Designing an antibody Fv against a Parasutterella helix-turn-helix protein

This site asks an antibody to satisfy opposite charges and nonpolar side chains within the same footprint. Lysines, glutamates and an arginine lie among methionines, leucines and an alanine, mostly on helices, and covering a charge without offering it a partner generally costs energy. The target is a helix-turn-helix domain-containing protein from an uncultured Parasutterella species, and the sequence used may be just one domain of it. All structures and outcomes here are computed, so experiments could tell a different story.

The target sequence: MLTEYGKAVRKARIELGVTISQMAKELECSLSYLSAMENGKRPIPMKYVQMTEAYFVRMGLCENLNLKALADLSNQCVCLKGLKTDVQNLIVEIAQTELSDDDVRKMNEILTSAKNNR

The starting Fv: VH: QVQLQQSGADLVRPGASVKLSCTASGFTLPVYQMHWVKQRPEQGLEWIGRIISILGSIKYAPKFQDKATLTADTSSNTAYLQLSSLTSEDTAVYYCGRSNSIDSWGQGTTLTVSS VL: DIVMTQSQKLMSTSVGDRVSITCKASQIVDTNVAWYQQKPGQSPKPLIYLASRRHTGVPDRFTGSGSGTDFTLTINNVQSDDLADYFCLQYDSYPRTFGAGTKLELK

Here is the predicted structure of the unmutated complex.
């Protein structure tokens, strides 16, 4: 079963007209390894996300797929390295807090506003 | 715009070593396959090897296994080809190239090995 | 090593002609073949990748075809600017290997 990461990658391959085998050769990994990352059966290392994004840009994909976010969701892990300390602390607090659907909606509104003001 | 800028022509003595450079602009070199190719008029194009810096992955053609050393420097976005124990057979033009299909080529570096 | 054989070392043609340059792999390479144009004193110019896809900026008169072991670069409506050496590359297996080239000249 494809994850959201896998769906985005597969859609991009279809749009670009490339096969999973051709992509695996570019990333220098096995076809089974690439398939496992797409199906959520294996963690997705960020180096492969970076190589995948670079591959799609080179092949002419214009859309920003935000594959890093989709890979983090598939891996069920977010790396805090390089973030400001107060942001790191906030992320940990969010992860340890039971949030209502309305709380999440309000937080998303704040994030959207922050992205637009930047 | 994608560009690969190679170091200039070099004249070296037999037995010496040389380090040729290939600096990328318009893309992040460590996340691509970076290839090196040797060209001599009578020998055609010969693939030397490739490096994928972010993976720490290097492959050499068997002929170049003991001749060539591929490295890269992320901070300068530069790939290097080091050639050791130079002989007249190493006199050639050396190209760097990007990606599995080698879709971008540097301008080439002419190396002359002469006493 | 996979040998890429370009049996035609020299081809003479006229402006406006259709020319087909062939490349045969000693083993199956699927569609992992690229074609290059090279003029004297210049680096190879990428024309085709994945056997049949044109690189950006390559005129439509250049077409690639083939799969498996037999590959063809076709130049329709040859122009004087197309006079060059043409090389194939297989990138299916290590080591990567090039054809010996085909020189296209105007008669």
């Amino acid at each position: 079963m494809l994850t959201e990461y896998g769906k985005a990658v597969r859609k991009a391959r279809i749009e670009l007209g490339v096969t999973i085998s051709q992509m695996a050769k570019e990333l220098e990994c096995s076809l089974s390894y690439l398939s496992a990352m797409e199906n959520g059966k294996r963690p997705i290392p960020m180096k492969y996300v970076q190589m995948t994004e670079a591959y799609f840009v080179r092949m002419g994909l214009c859309e920003n797929l935000n594959l890093k976010a989709l890979a983090d969701l598939s891996n069920q892990c977010v790396c805090l390295k390089g973030l400001k300390t107060d942001v790191q602390n906030l992320i940990v607090e969010i992860a340890q807090t039971e949030l209502s659907d309305d709380d999440v909606r309000k937080m998303n509104e704040i994030l959207t506003s922050a992205k637009n003001n930047r | 715009q994608v560009q690969l800028q190679q170091s200039g022509a070099d004249l070296v003595r037999p037995g010496a070593s040389v380090k040729l450079s290939c600096t990328a602009s318009g893309f992040t070199l460590p996340v691509y396959q970076m290839h090196w190719v040797k060209q001599r008029p009578e020998q055609g194009l010969e693939w030397i090897g490739r490096i994928i810096s972010i993976l720490g992955s290097i492959k050499y053609a068997p002929k170049f296994q003991d001749k060539a050393t591929l490295t890269a420097d992320t901070s300068s976005n530069t790939a290097y080809l080091q050639l050791s124990s130079l002989t007249s057979e190493d006199t050639a033009v050396y190209y760097c190239g990007r990606s599995n299909s080698i879709d971008s080529w540097g301008q080439g570096t002419t190396l002359t090995v002469s006493s | 090593d996979i040998v890429m054989t370009q049996s035609q070392k020299l081809m003479s043609t006229s402006v406006g002609d259709r020319v087909s340059i062939t490349c045969k792999a000693s083993q199956i390479v699927d569609t992992n073949v690229a074609w290059y144009q090279q003029k004297p004193g210049q680096s190879p110019k990428p024309l085709i990748y994945l056997a049949s896809r044109r690189h950006t900026g390559v005129p439509d008169r250049f077409t690639g075809s083939g799969s498996g072991t037999d590959f063809t670069l076709t130049i329709n409506n040859v122009q004087s600017d197309d006079l060059a050496d043409y090389f194939c590359l297989q990138y299916d297996s290590y080591p990567r290997t090039f054809g010996a080239g085909t020189k296209l000249e105007l008669k």

Numbering runs sequentially along each chain, without an antibody numbering scheme. Antibody residues are marked heavy or light, and each round is compared with the baseline, the best design up to that point.

In the starting model, heavy CDR-H1 and CDR-H2 lie against the target helix that carries Lys47, Met51 and Ala54, while CDR-H3 reaches target Glu26 and Arg58. Heavy Arg50 and light Arg96 pair with target Glu28, and light Asp92 with target Lys25. Light CDR-L2 meets target Gln22 and the backbone of Leu16 and Gly17.

Round 1 combines heavy I54M, heavy L55D and light Y94D, and ranks far worse. In the baseline, heavy Ile54 and Leu55 of CDR-H2 together cover target Lys47, Tyr48, Gln50 and Met51, and light Tyr94 of CDR-L3 hydrogen-bonds to target Glu28. The variant has no reliable placement, so its contacts cannot be read. Plausibly one aspartate disrupts a nonpolar contact and the other repels Glu28, but the mutations cannot be judged separately.

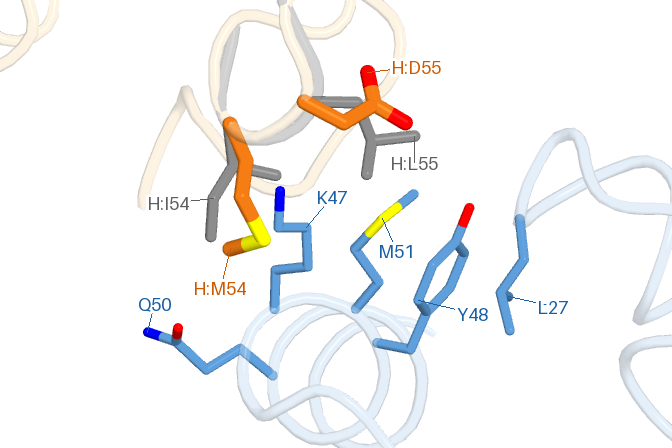
Heavy I54M and L55D overlaid on the baseline pose near target Lys47, Tyr48, Gln50 and Met51, with old side chains gray, new ones orange and target residues blue. Throughout, dashed lines are the polar contacts of just the one model drawn; only those that persist from model to model count as bonds in the text.

Round 2 makes heavy Y32L in CDR-H1, and the variant underperforms badly in silico. The tyrosine rests against target Ala54 and Arg58 and hydrogen-bonds to the Ala54 backbone. With leucine, the model cannot settle on a complex. I would infer that a purely aliphatic side chain is a poor substitute here, since it offers nothing polar to either the backbone or the arginine.

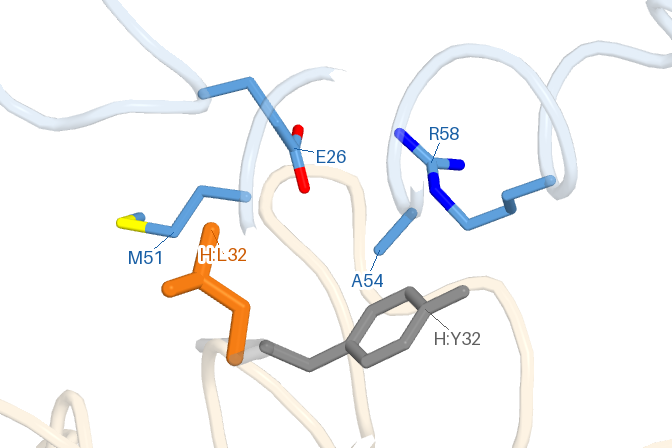
Heavy Y32L overlaid on the baseline pose, with target Glu26, Met51, Ala54 and Arg58.

Round 3 brings heavy V31P, S99A and N100L, which together are predicted to strengthen binding. Heavy Pro31 in CDR-H1 keeps the valine's contact with target Met51 and adds Ala54. In CDR-H3, heavy Ala99 gives up the serine's hydrogen bond to target Arg58 but stays against it. Heavy Leu100 retains the backbone hydrogen bond to target Glu26 and also reaches Lys25, while heavy Ile52 loses touch with Met51. Broader nonpolar contact, including with the carbon stems of charged residues, may explain the shared gain. All three mutations enter the baseline.

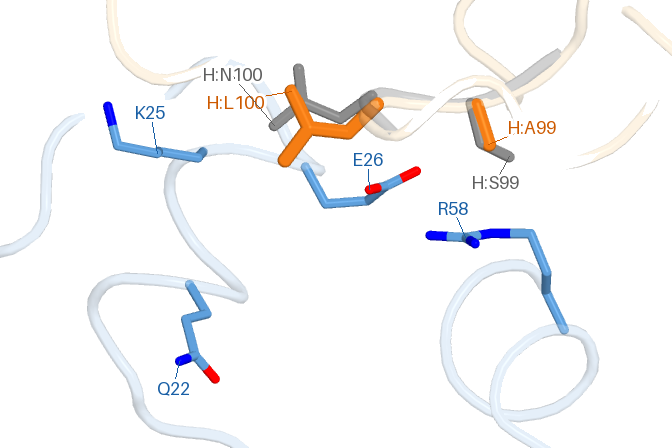
Heavy N100L and S99A with target Gln22, Lys25, Glu26 and Arg58.

With heavy L100Y, light R53N and light R96Y, round 4 is far less likely to bind, by the model. Beforehand, heavy Leu100 lies along target Lys25 and Glu26, light Arg53 hydrogen-bonds to the backbone of target Leu16 and Gly17, and light Arg96 forms a salt bridge with target Glu28. No dependable pose emerges afterward. Crowding by the ring at heavy 100 or the loss of either arginine could be responsible.

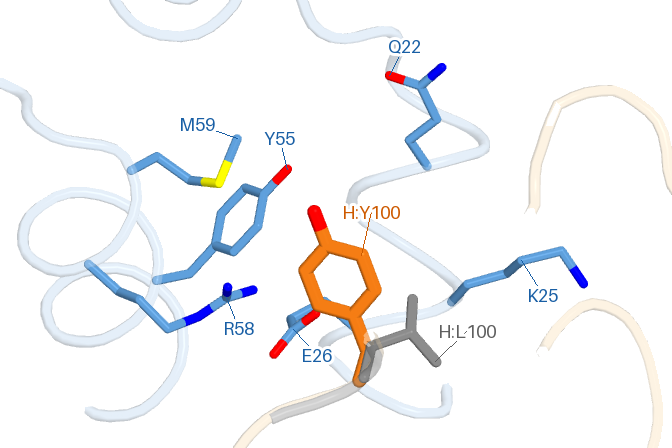
Heavy L100Y overlaid on the baseline pose, among target Gln22, Lys25, Glu26, Tyr55, Arg58 and Met59.

Round 5 tries heavy L100I, heavy D103E and light Y49H, and is expected to be a much weaker binder. Heavy Ile100 still meets target Glu26, but loses Lys25 and the backbone hydrogen bond. Heavy Glu103 only grazes target Arg58, where the aspartate made a salt bridge. Light His49, in the framework, preserves the contact with target Met59. Elsewhere, heavy Arg98 leaves Arg58, and hydrogen bonds go missing from heavy Tyr32 to target Ala54 and from light Arg53 to target Gly17. The heavy substitutions look conservative, but branching and length seem to matter even when polarity and charge are kept.

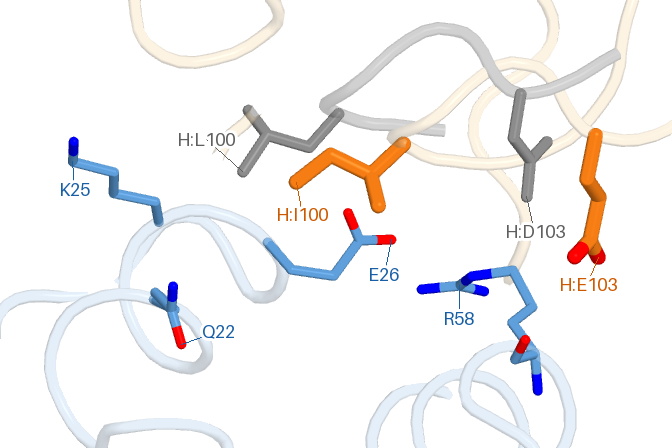
Heavy L100I and D103E with target Gln22, Lys25, Glu26 and Arg58.

In round 6, heavy R50Y alone ranks far below the baseline. This CDR-H2 arginine lies against target Glu28 and forms a salt bridge with it, and the tyrosine variant cannot be placed with any certainty. A hydroxyl can donate a hydrogen bond but cannot balance a charge, so Glu28 probably needs the cation here, even with light Arg96 still present.

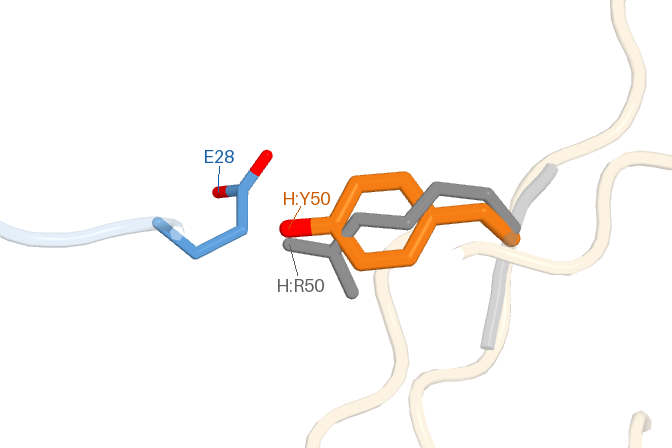
Heavy R50Y beside target Glu28.

Round 7 introduces light R53Q in CDR-L2, which is predicted to weaken binding sharply. The arginine contacts target Gly17 and hydrogen-bonds to the backbone there and at Leu16, where a helix gives way to a loop. With glutamine, the binding arrangement is left undetermined. Carbonyls at the end of a helix generally welcome a positive donor, and a shorter, neutral amide may lack both the reach and the attraction. That would also fit the asparagine in round 4.

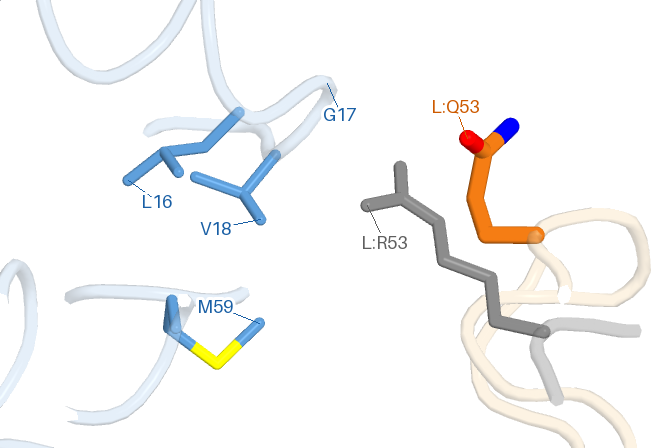
Light R53Q with target Leu16, Gly17, Val18 and Met59.

Round 8 pairs heavy Y32E with heavy L55M and ranks about level with the baseline. Heavy Glu32 trades the tyrosine's contacts for a salt bridge with target Arg58. Heavy Met55 keeps target Met51 and exchanges Tyr48 for Glu28, and heavy Pro31 picks up target Gln50. Meanwhile, heavy Gln33 and Leu100 lose their hydrogen bonds to target Glu26, and heavy Asp103 lies less closely against Arg58. Gains and losses seem to cancel, and neither mutation is kept. Set beside round 2, this suggests that heavy 32 can do without its ring if it has another polar interaction to offer.

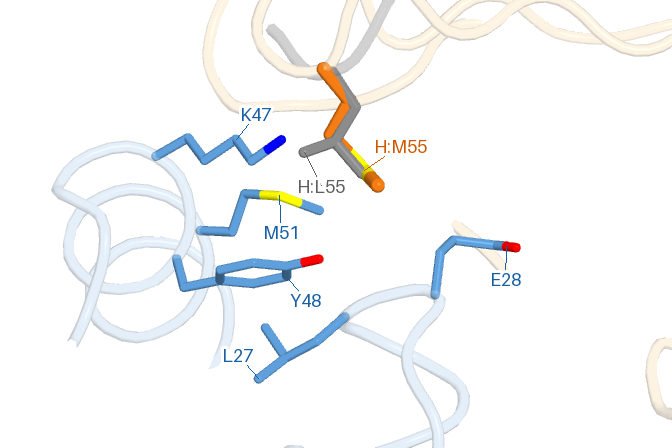
Heavy L55M with target Leu27, Glu28, Lys47, Tyr48 and Met51.

Heavy Q33H and S53A make up round 9, which outperforms the baseline in silico. Heavy His33 in CDR-H1 maintains the glutamine's hydrogen bond to the target Glu26 backbone and adds contact with Glu28. Heavy 53 in CDR-H2 has no lasting target contact as either serine or alanine. Heavy Ile52 regains target Met51, although the hydrogen bonds of heavy Tyr32 and Leu100 disappear and light Arg53 sits less snugly on target Gly17. A ring that both donates a hydrogen bond and covers more surface is an appealing explanation, but the alanine could be helping indirectly by shaping its loop. Both are carried forward.

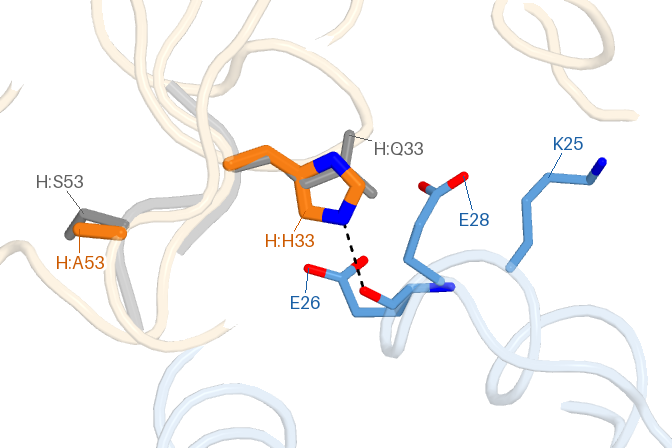
Heavy Q33H and S53A with target Lys25, Glu26 and Glu28.

Round 10 changes only heavy S101D in CDR-H3, and the result is expected to be a stronger binder. The serine hardly reaches target Arg58, whereas the aspartate forms a salt bridge with it, joining heavy Asp103. With no other contact changing, the new charge pair is the likely source of the gain. Heavy Asp101 becomes part of the baseline.

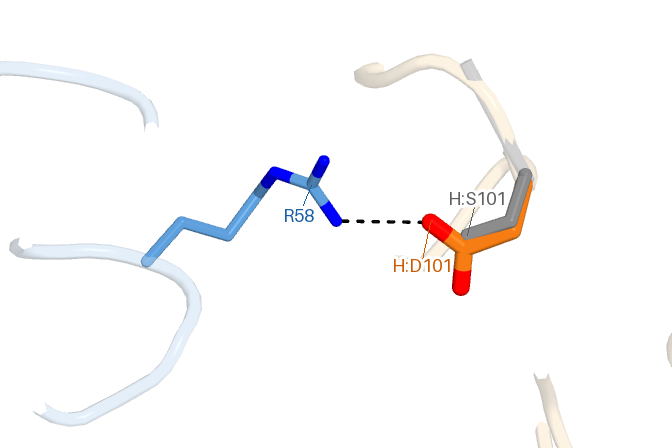
Heavy S101D beside target Arg58.

For round 11 the mutations are heavy Y32A and I54R, and the design ranks much worse. Heavy Tyr32 has been covering target Ala54, and heavy Ile54 target Lys47, Gln50 and Met51. The model finds no convincing pose without them. Alanine would leave a gap with no polar compensation, and arginine would bring positive charge close to Lys47, so either could do the damage.

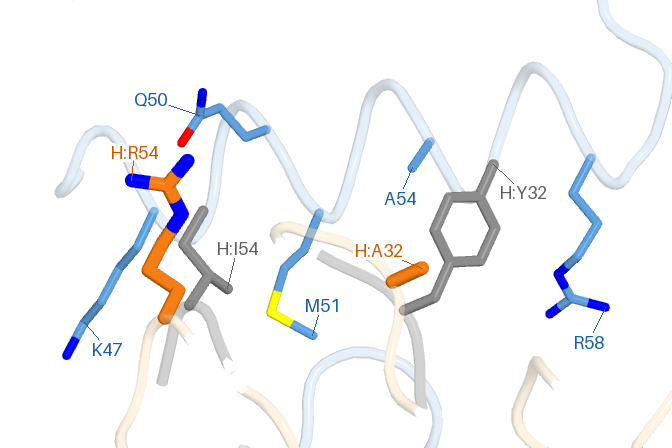
Heavy I54R and Y32A overlaid on the baseline pose, with target Lys47, Gln50, Met51, Ala54 and Arg58.

Round 12 takes heavy Y32R, H33L and L55V together, and the model rates it far less likely to bind. Again the complex is too uncertain to supply new contacts. Arginine at heavy 32 would sit near target Arg58, leucine cannot reproduce the side-chain hydrogen bonding of heavy His33 at target Glu26, and valine may be too short to span target Lys47, Tyr48 and Met51 as heavy Leu55 does. These remain suspicions, with none isolated.

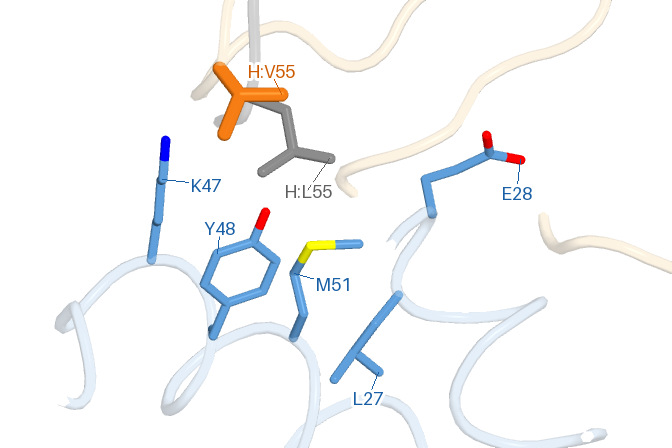
Heavy L55V overlaid on the baseline pose, with target Leu27, Glu28, Lys47, Tyr48 and Met51.

Round 13, heavy L55A with heavy A99Y, underperforms by a wide margin in silico. Heavy Ala55 holds on to target Met51 but no longer reaches Lys47 or Tyr48. Heavy Tyr99 lies against target Arg58 as the alanine did, and new contacts appear from heavy Ile102 to Arg58 and from heavy Pro31 to target Gln50. However, heavy Leu100 comes away from target Lys25 and Glu26, and heavy Asp103 loses its salt bridge. My reading is that the large ring displaces CDR-H3 while the alanine thins the contact at CDR-H2, in unknown proportions.

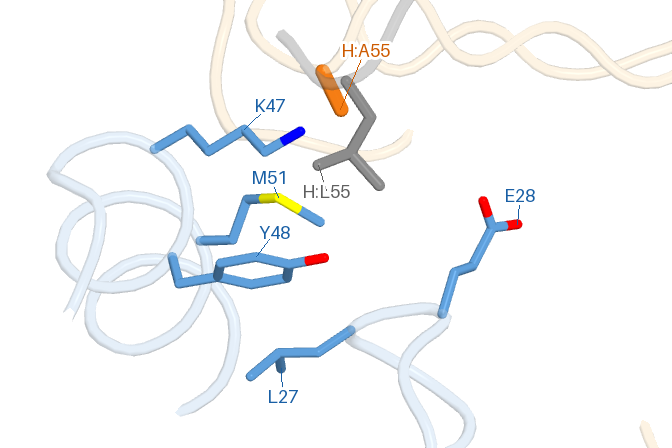
Heavy L55A with target Leu27, Glu28, Lys47, Tyr48 and Met51.

Round 14 places light N32W in CDR-L1, and it is predicted to weaken binding. The tryptophan keeps the asparagine's contact with target Lys25 and extends to Gln22, but light Arg53 loses its hydrogen bond to the target Leu16 backbone. The added bulk may shift the light chain enough to cost more than the extra surface earns.

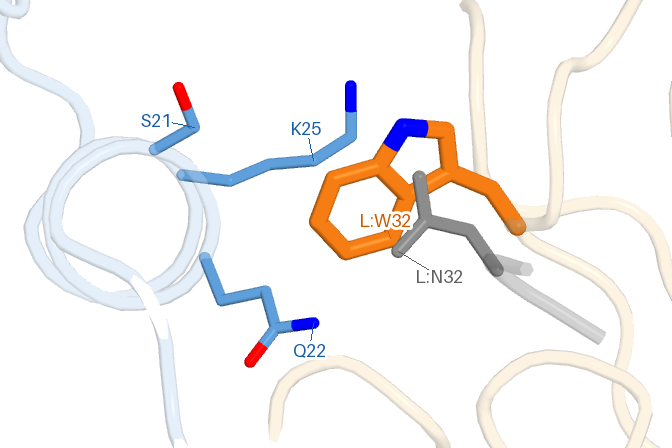
Light N32W with target Ser21, Gln22 and Lys25.

In round 15, heavy D101Y ranks worse than the baseline. The salt bridge to target Arg58 is gone, and the tyrosine only brushes that residue. Aromatic rings can stack on arginine, but this one does not appear to. As neither serine nor tyrosine matches aspartate, the negative charge seems to be what this position needs.

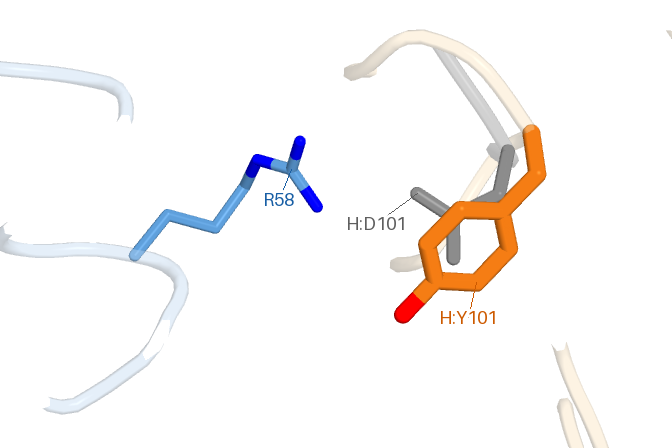
Heavy D101Y beside target Arg58.

The best design is therefore the one from round 10. It carries heavy V31P, Q33H, S53A, S99A, N100L and S101D with an unchanged light chain, ranks far better than the start, and has a confidently predicted interface.

Its sequence: VH: QVQLQQSGADLVRPGASVKLSCTASGFTLPPYHMHWVKQRPEQGLEWIGRIIAILGSIKYAPKFQDKATLTADTSSNTAYLQLSSLTSEDTAVYYCGRALDIDSWGQGTTLTVSS VL: DIVMTQSQKLMSTSVGDRVSITCKASQIVDTNVAWYQQKPGQSPKPLIYLASRRHTGVPDRFTGSGSGTDFTLTINNVQSDDLADYFCLQYDSYPRTFGAGTKLELK

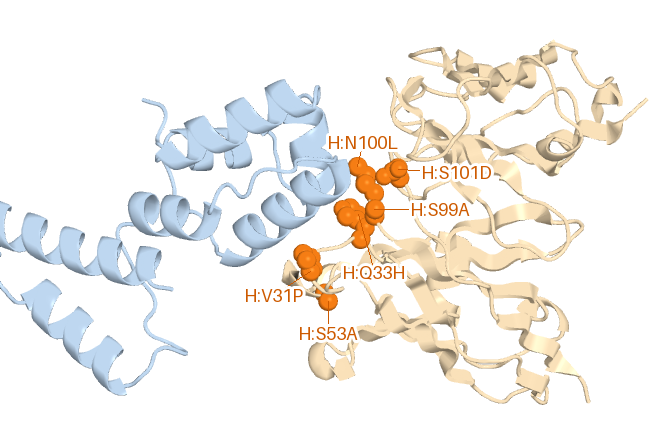
The whole final complex, with the target pale blue, the Fv pale orange and side chains that differ from the start as orange spheres.

For this target, the predictions favor well-placed partners for its charges and exposed backbone. Target Arg58 wants acidic side chains, supplied by aspartates at heavy 101 and 103. Target Glu28 wants arginine at heavy 50, accompanied by heavy His33 and light Tyr94, and the backbone at target Leu16 and Gly17 wants arginine at light 53. Single mutations support the choices at heavy 50, heavy 101 and light 53 most directly. Light Asp92 pairs with target Lys25 in the model but is never varied.

Around those anchors, the predictions favor closely fitting nonpolar side chains, although this evidence comes mostly from combined mutations. Heavy Pro31, Ile52, Ile54 and Leu55 cover the region around target Met51, heavy Leu100 lies along target Lys25 and Glu26, and heavy 99 stays small. Heavy 32 is suited by tyrosine, with glutamate a possible alternative, but not by leucine. The changes to avoid are neutralizing the anchors, shrinking or charging heavy 54 and 55, and adding large rings at light 32 or heavy 99 to 101.